The binder covers a patch of a DUF4102 domain-containing protein from Gammaproteobacteria where β-strands and loops meet one face of a helix. Aromatic and aliphatic side chains lie there among charges of both signs.

Target sequence: MSGTYTLKADPLKHRDEDTGYRIGWKYKYKFERGALDGEMTYGEARKKAAELQAKEPEKVFFPEIIRE

The starting binder, a 125-residue nanobody: EVQLVESGGGLVQPGGSLRLSCAASGFAFDVYAMSWVRQAPGKGLEWIGRITNSGTTDYNPSLKSLVTISRDNSKNTLYLQMNSLRAEDTATYYCARDMGTIEGTPDPLKTLDYWGQGTTVTVSS

A model of the two together, with the target as the first chain:
């Protein structure tokens, strides 16, 4: 179900200059997730998430669109 | 190895002022929000406030008139300015790294993943 939607939207959904993103996070080994404060472009979120991933391997960091 | 080290505590007279510092290392300080929390002797934890990585502050309404939180990202340092101190402000003061939001909880203490060891402030005449 959700996979078809994601595939259809992928090339138009994630441009580096798109605004309204934040850095989401979740733990790899327990059910806990959230998001860091701040709003940035997709490109900024993508690069910073990769930097955080290298320093904090017990979590997964990823760009996340901000929703109310 | 996230490390947070508070300093600047001590004895102060009622009505006095004090500035606490929190030196951070081992993580990307400029990406994380930070919080201050205190614990008076024999009491529970009381959240004081937080400051986002860009400098936006949010305070416990009961303490808002007494405190100011600031940060210097170039020095990896968080500050707490306290004014007009009273005996009831005697506590151990902790800085903590703030993960922003956690799904399912509005409690500001629940978002704090790493804590310093605290610095003690005693307000006494």
């Amino acid at each position: 179900m959700s996979g078809t939607y994601t595939l259809k939207a992928d090339p138009l959904k994630h441009r580096d200059e798109d605004t309204g993103y934040r850095i989401g996070w979740k733990y790899k080994y327990k059910f806990e997730r959230g998001a860091l404060d701040g709003e940035m472009t997709y490109g900024e979120a993508r690069k910073k998430a990769a930097e955080l991933q290298a320093k904090e391997p017990e979590k997964v960091f990823f760009p996340e669109i901000i929703r109310e | 190895e996230v490390q947070l080290v508070e300093s600047g505590g001590g004895l102060v007279q009622p009505g006095g002022s004090l500035r606490l510092s929190c030196a951070a290392s081992g993580f990307a300080f400029d990406v994380y929000a930070m919080s201050w929390v205190r614990q008076a002797p024999g009491k529970g934890l009381e959240w004081i406030g937080r400051i986002t990585n860009s400098g936006t502050t949010d305070y416990n309404p009961s303490l808002k008139s007494l405190v100011t939180i600031s940060r210097d990202n170039s020095k990896n340092t968080l500050y707490l300015q306290m004014n007009s101190l009273r005996a009831e402000d005697t506590a151990t003061y902790y800085c903590a790294r703030d993960m922003g939001t956690i799904e399912g909880t509005p409690d500001p203490l629940k978002t704090l993943d790493y804590w310093g060891q605290g610095t003690t402030v005693t307000v006494s005449s």

Every structure and binding effect described here is computed, not measured. Residues are numbered sequentially along each chain rather than by an antibody scheme. Each variant is built on the running best, initially the starting binder, and compared with it.

Q: What does Ala28Ile+Met99Leu+Thr101Tyr do? In CDR1, Ala28 grazes target Leu52. In CDR3, Met99 lies against target Trp25, Leu36 and Lys59, and Thr101 shares a backbone hydrogen bond with target Ala35.

A: Predicted affinity rises, making this the running best. Ile28 reaches Glu51, Leu52 and Lys55 on the target helix. Leu99 keeps only the packing and backbone hydrogen bond with target Trp25. Tyr101 retains its backbone bond, hydrogen-bonds to target Arg22 and rests against Arg22, Gly34 and Ala35. Added packing may explain the gain, though no substitution is isolated.

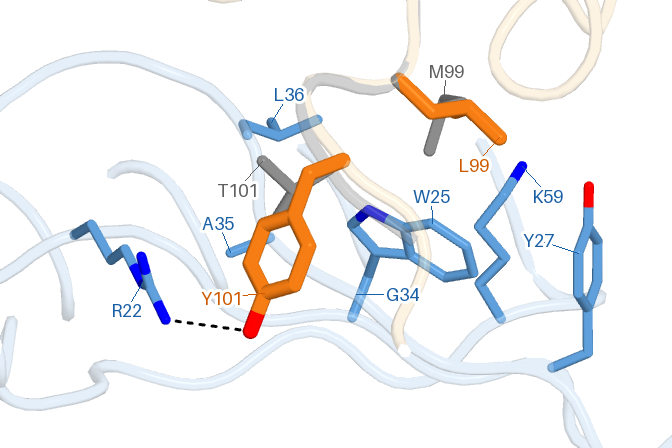
Met99Leu+Thr101Tyr, with old side chains gray, new ones orange, and target residues including Arg22, Trp25 and Ala35 blue. Here and below, any dashes link polar atoms that lie close in one sampled model; some don't hold up in repeat predictions, and the text doesn't count them.

Q: How does Ile28Phe+Tyr32His+Tyr101Gly fare? Ile28 and Tyr101 make the contacts just described, while CDR1's Tyr32 touches target Leu36 and Leu52 and hydrogen-bonds to Glu56.

A: It scores far below the running best, with no reliable binding arrangement. Losing both tyrosines may remove useful packing, and glycine may loosen the backbone pairing.

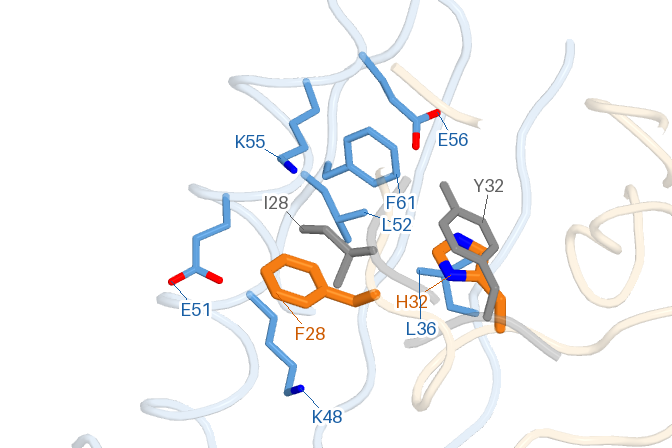
Ile28Phe+Tyr32His near target Leu36, Leu52, Lys55 and Glu56.

Q: What about Arg50Lys+Gly100Glu+Tyr101Arg? CDR2's Arg50 forms a salt bridge with target Asp37, Gly100 skims target Ala35, Leu36 and Asp37, and Tyr101 bonds to target Arg22.

A: The combination is predicted to be very harmful. Its placement is uncertain, but repulsion is plausible: Glu100 would approach target Asp37, and Arg101 target Arg22.

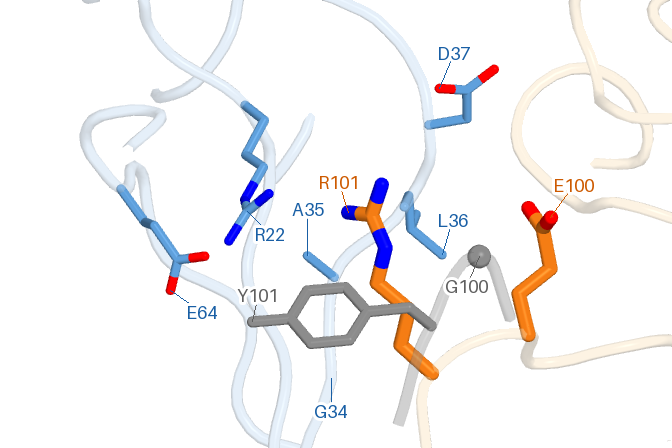
Gly100Glu+Tyr101Arg near target Arg22, Ala35 and Asp37.

Q: What follows from Tyr101Asn+Ile102Asn+Asp113Phe, all in CDR3? Tyr101 lies along the target strand, Ile102 contacts target Trp25 and Glu32, and Asp113 forms a salt bridge with target Lys59.

A: Predicted affinity falls sharply, and no dependable complex emerges. The likely costs are lost nonpolar packing and a lost charge pair, in unknown shares.

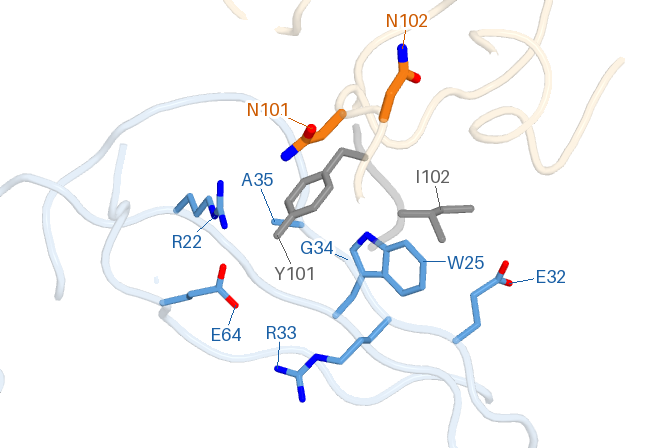
Tyr101Asn+Ile102Asn, laid onto the earlier design's pose, near target Arg22, Trp25 and Glu32.

Q: And Leu99Thr+Tyr101Ser+Glu103Ile? Leu99 meets target Trp25, and Tyr101 target Arg22, Gly34 and Ala35. Glu103 holds target Arg33 through packing, a salt bridge and a backbone hydrogen bond.

A: This variant is far inferior by the score. Its contacts cannot be trusted, but small polar residues at 99 and 101 may cover the strands poorly.

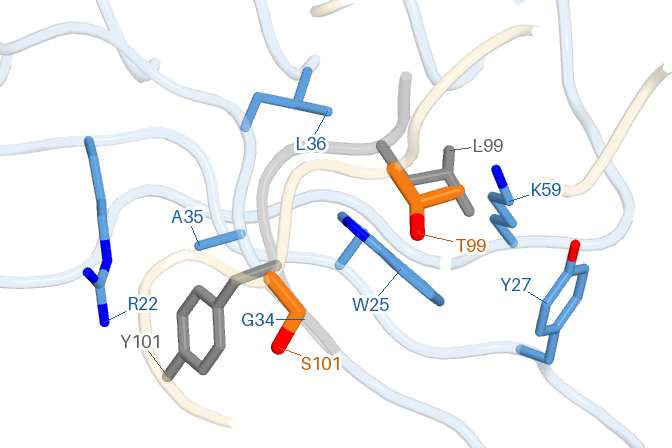
Leu99Thr+Tyr101Ser beside target Arg22, Trp25 and Ala35.

Q: Where does Ile28Leu+Thr52Asn+Leu99Phe land? Ile28 sits on the target helix, CDR2's Thr52 against target Asp37, and Leu99 against target Trp25.

A: It is expected to hurt badly, and the binder has no convincing position. Residues 28 and 99 stay hydrophobic, so their shape may matter, although Asn52 could equally be responsible.

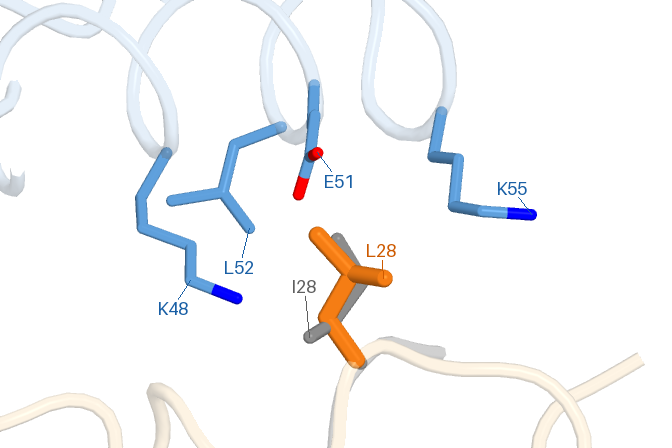
Ile28Leu beside target Lys48, Glu51, Leu52 and Lys55.

Q: What does Ala33Ser do alone? This CDR1 alanine only brushes target Asp37.

A: It is predicted to be helpful and joins the running best. Ser33 hydrogen-bonds to target Asp37, probably giving the carboxylate a partner with little added bulk.

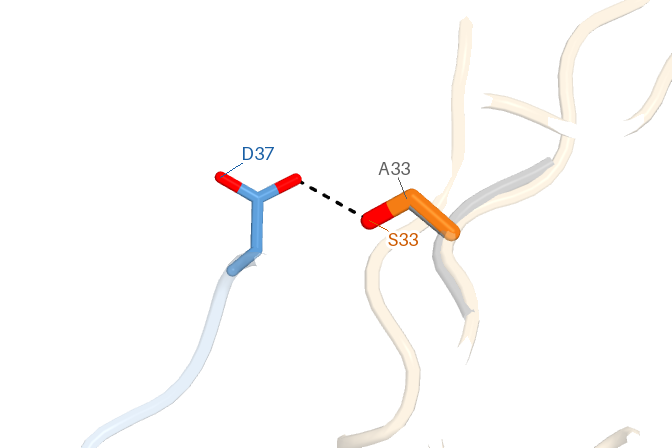
Ala33Ser beside target Asp37.

Q: How about Phe27Asn+Asp30Gln+Asn53Tyr? In CDR1, Phe27 lightly touches target Glu56, and Asp30 target Lys48. CDR2's Asn53 grazes target Asp37 and Gly38.

A: Predicted affinity falls steeply. Asn27 now rests on target Lys55 and Tyr101 gains packing on target Ala35, while Gln30 and Tyr53 find no lasting partner. These contacts do not explain the loss; Phe27 may support the fold of CDR1.

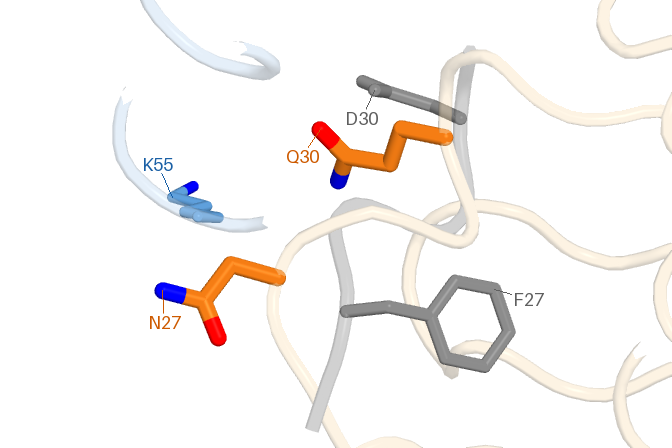
Phe27Asn+Asp30Gln near target Lys55, with the old binder laid onto the new pose.

Q: What happens with Arg97Tyr? At the base of CDR3, Arg97 forms a salt bridge with target Glu56 but also lies near the positive target Lys59.

A: The variant scores far below the running best and cannot be placed reliably. The salt bridge seems to outweigh any repulsion, or the ring may fit poorly.

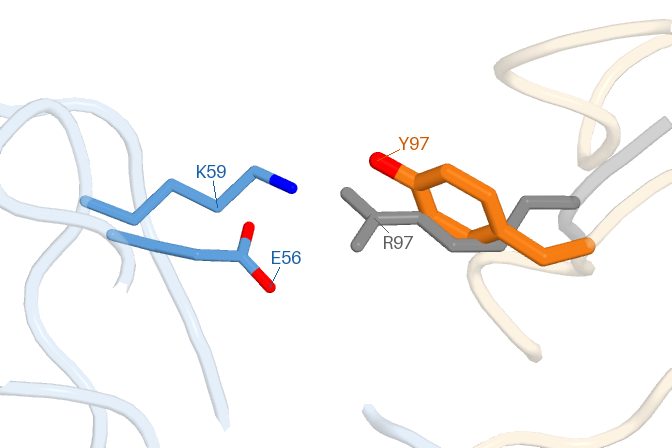
Arg97Tyr with target Glu56 and Lys59.

Q: And Asp98Asn? In the running best, this CDR3 aspartate has no consistent target contact.

A: It is predicted to be harmless, with no clear gain, and the running best stays. Asn98 only skims target Asp37, suggesting that the charge at 98 matters little.

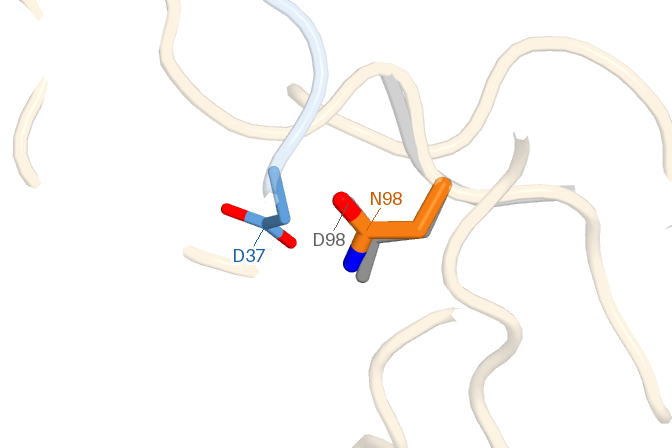
Asp98Asn near target Asp37.

Q: What does Asp98Asn+Tyr101Val+Ile102Val do? By now Tyr101 touches target Gly34 and pairs with the Ala35 backbone, while Ile102 lies against target Trp25 and Glu32.

A: It scores above the running best and replaces it. Val101 keeps the backbone bond, and Val102 keeps both packing partners. Since Asn98 alone changes little, the valines probably contribute, perhaps because valine favors an extended, strand-like backbone.

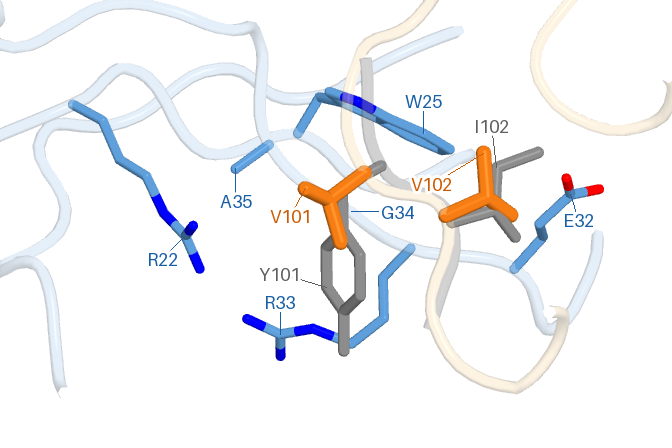
Tyr101Val+Ile102Val with target Trp25, Glu32, Gly34 and Ala35.

Q: How does Val31Glu+Ser33Asn+Leu99Gln compare? CDR1's Val31 rests on target Lys48 and Leu52, Ser33 bonds to target Asp37, and Leu99 meets target Trp25.

A: By the score it is much inferior. Glu31 gains a salt bridge to target Lys48 but approaches the like-charged Glu51. Asn33 bonds to and presses on target Asp37, and Gln99 adds hydrogen bonds to target Tyr27 and Lys59. The new bonds may not repay the repulsion and the cost of stripping water from polar groups.

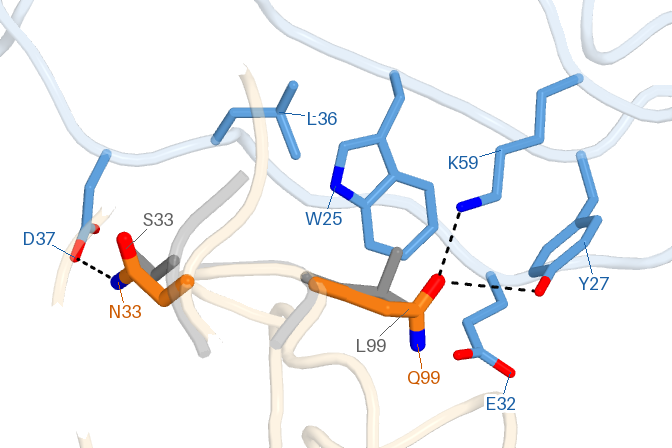
Ser33Asn+Leu99Gln with target Trp25, Tyr27, Asp37 and Lys59.

Q: What about Ser33His alone, replacing the hydroxyl that bonds to target Asp37?

A: It is expected to hurt. His33 packs against target Asp37 and bonds to both its side chain and backbone, and binder Val101 also reaches that residue. The extra contacts do not explain the decline, though the ring may crowd a site suited to serine.

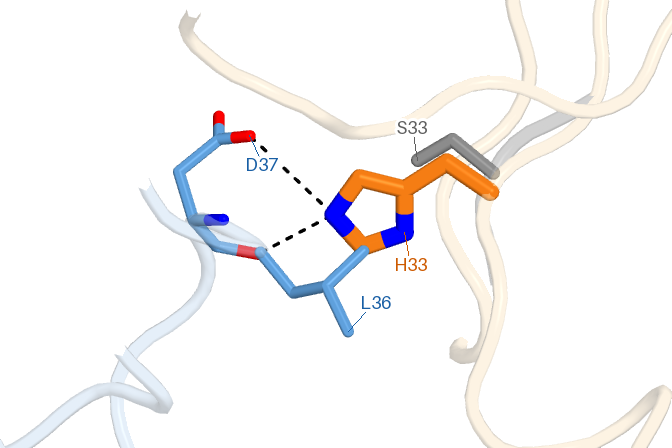
Ser33His beside target Leu36 and Asp37.

Q: What comes of Glu103Gly? Glu103 engages target Arg33 through a salt bridge, packing and a backbone hydrogen bond.

A: Predicted affinity is about level, and the running best keeps Glu103. Gly103 preserves only the backbone bond, suggesting that the side chain adds little overall.

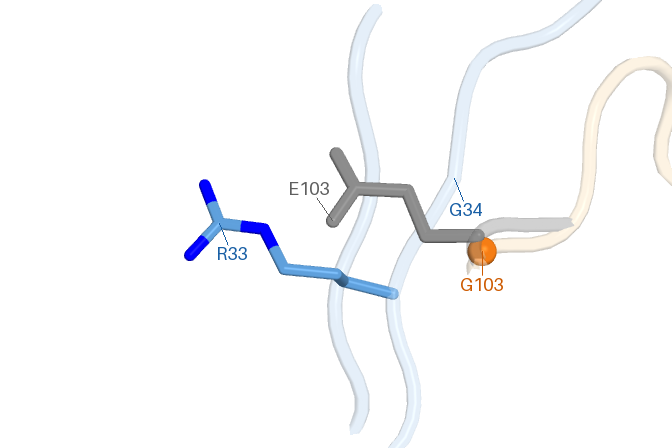
Glu103Gly beside target Arg33 and Gly34.

Q: And Gly100Thr? This CDR3 glycine makes only glancing contact with target Ala35, Leu36 and Asp37.

A: The substitution is predicted to be very harmful, leaving no trustworthy complex. As with the earlier Glu100, there may be no room for a side chain, or the loop may need glycine's backbone angles.

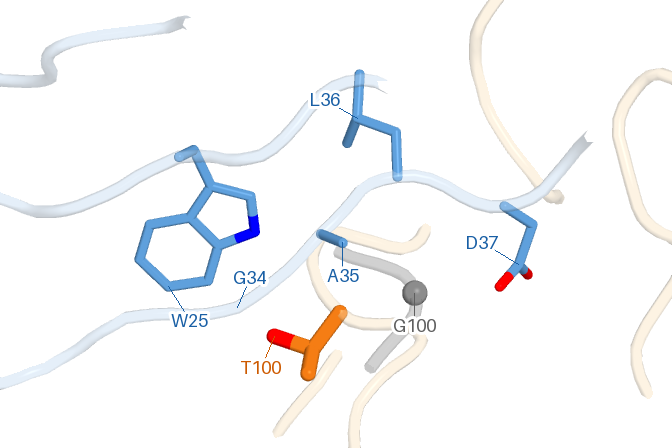
Gly100Thr near target Trp25, Ala35, Leu36 and Asp37.

Q: How does Ile28Leu+Ser33His+Arg50Asn fare? Ile28 contacts target Glu51, Leu52 and Lys55, while Ser33 and Arg50 both hold target Asp37.

A: It scores far below the running best, with no settled placement. His33 is already unfavorable alone, and removing Arg50's salt bridge probably adds to the cost. The effect of Leu28 remains unseparated.

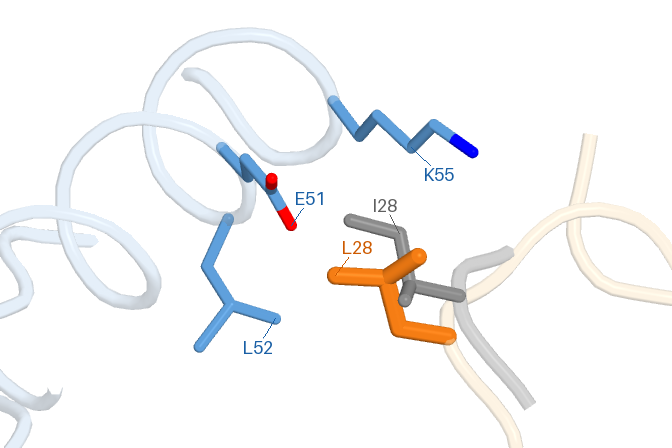
Ile28Leu near target Glu51, Leu52 and Lys55.

The overall best design carries Ala28Ile+Ala33Ser+Asp98Asn+Met99Leu+Thr101Val+Ile102Val. It scores far above the start, and its interface is modelled with confidence.

Final sequence: EVQLVESGGGLVQPGGSLRLSCAASGFIFDVYSMSWVRQAPGKGLEWIGRITNSGTTDYNPSLKSLVTISRDNSKNTLYLQMNSLRAEDTATYYCARNLGVVEGTPDPLKTLDYWGQGTTVTVSS

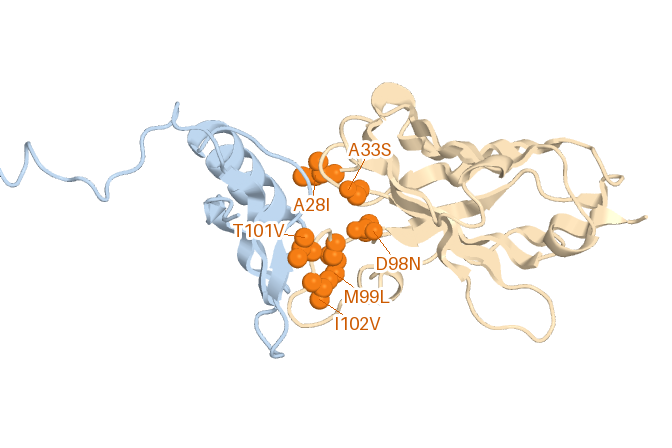
The final complex, with the target pale blue, the binder pale orange and side chains that differ from the start as orange spheres.

Against this target, the predictions favor nonpolar packing on the helix from binder Ile28, Val31 and Tyr32. Along the strands, they favor CDR3 backbone bonds from positions 99, 101 and 103 to target Trp25, Ala35 and Arg33, with aliphatic side chains at 99, 101 and 102 and glycine at 100. Target Asp37 is best served by a small hydrogen-bond donor at binder position 33, alongside Arg50 and Thr52. Binder Arg97 and Asp113 supply opposite charges for target Glu56 and Lys59, while the charges at binder positions 98 and 103 appear dispensable.

Single substitutions support Ser33, Arg97 and Gly100 most directly; the other preferences rest on combined changes. The predictions argue against bulk at 33 or 100, removing the charge at 97, and trading nonpolar contacts for polar ones, even when new hydrogen bonds appear.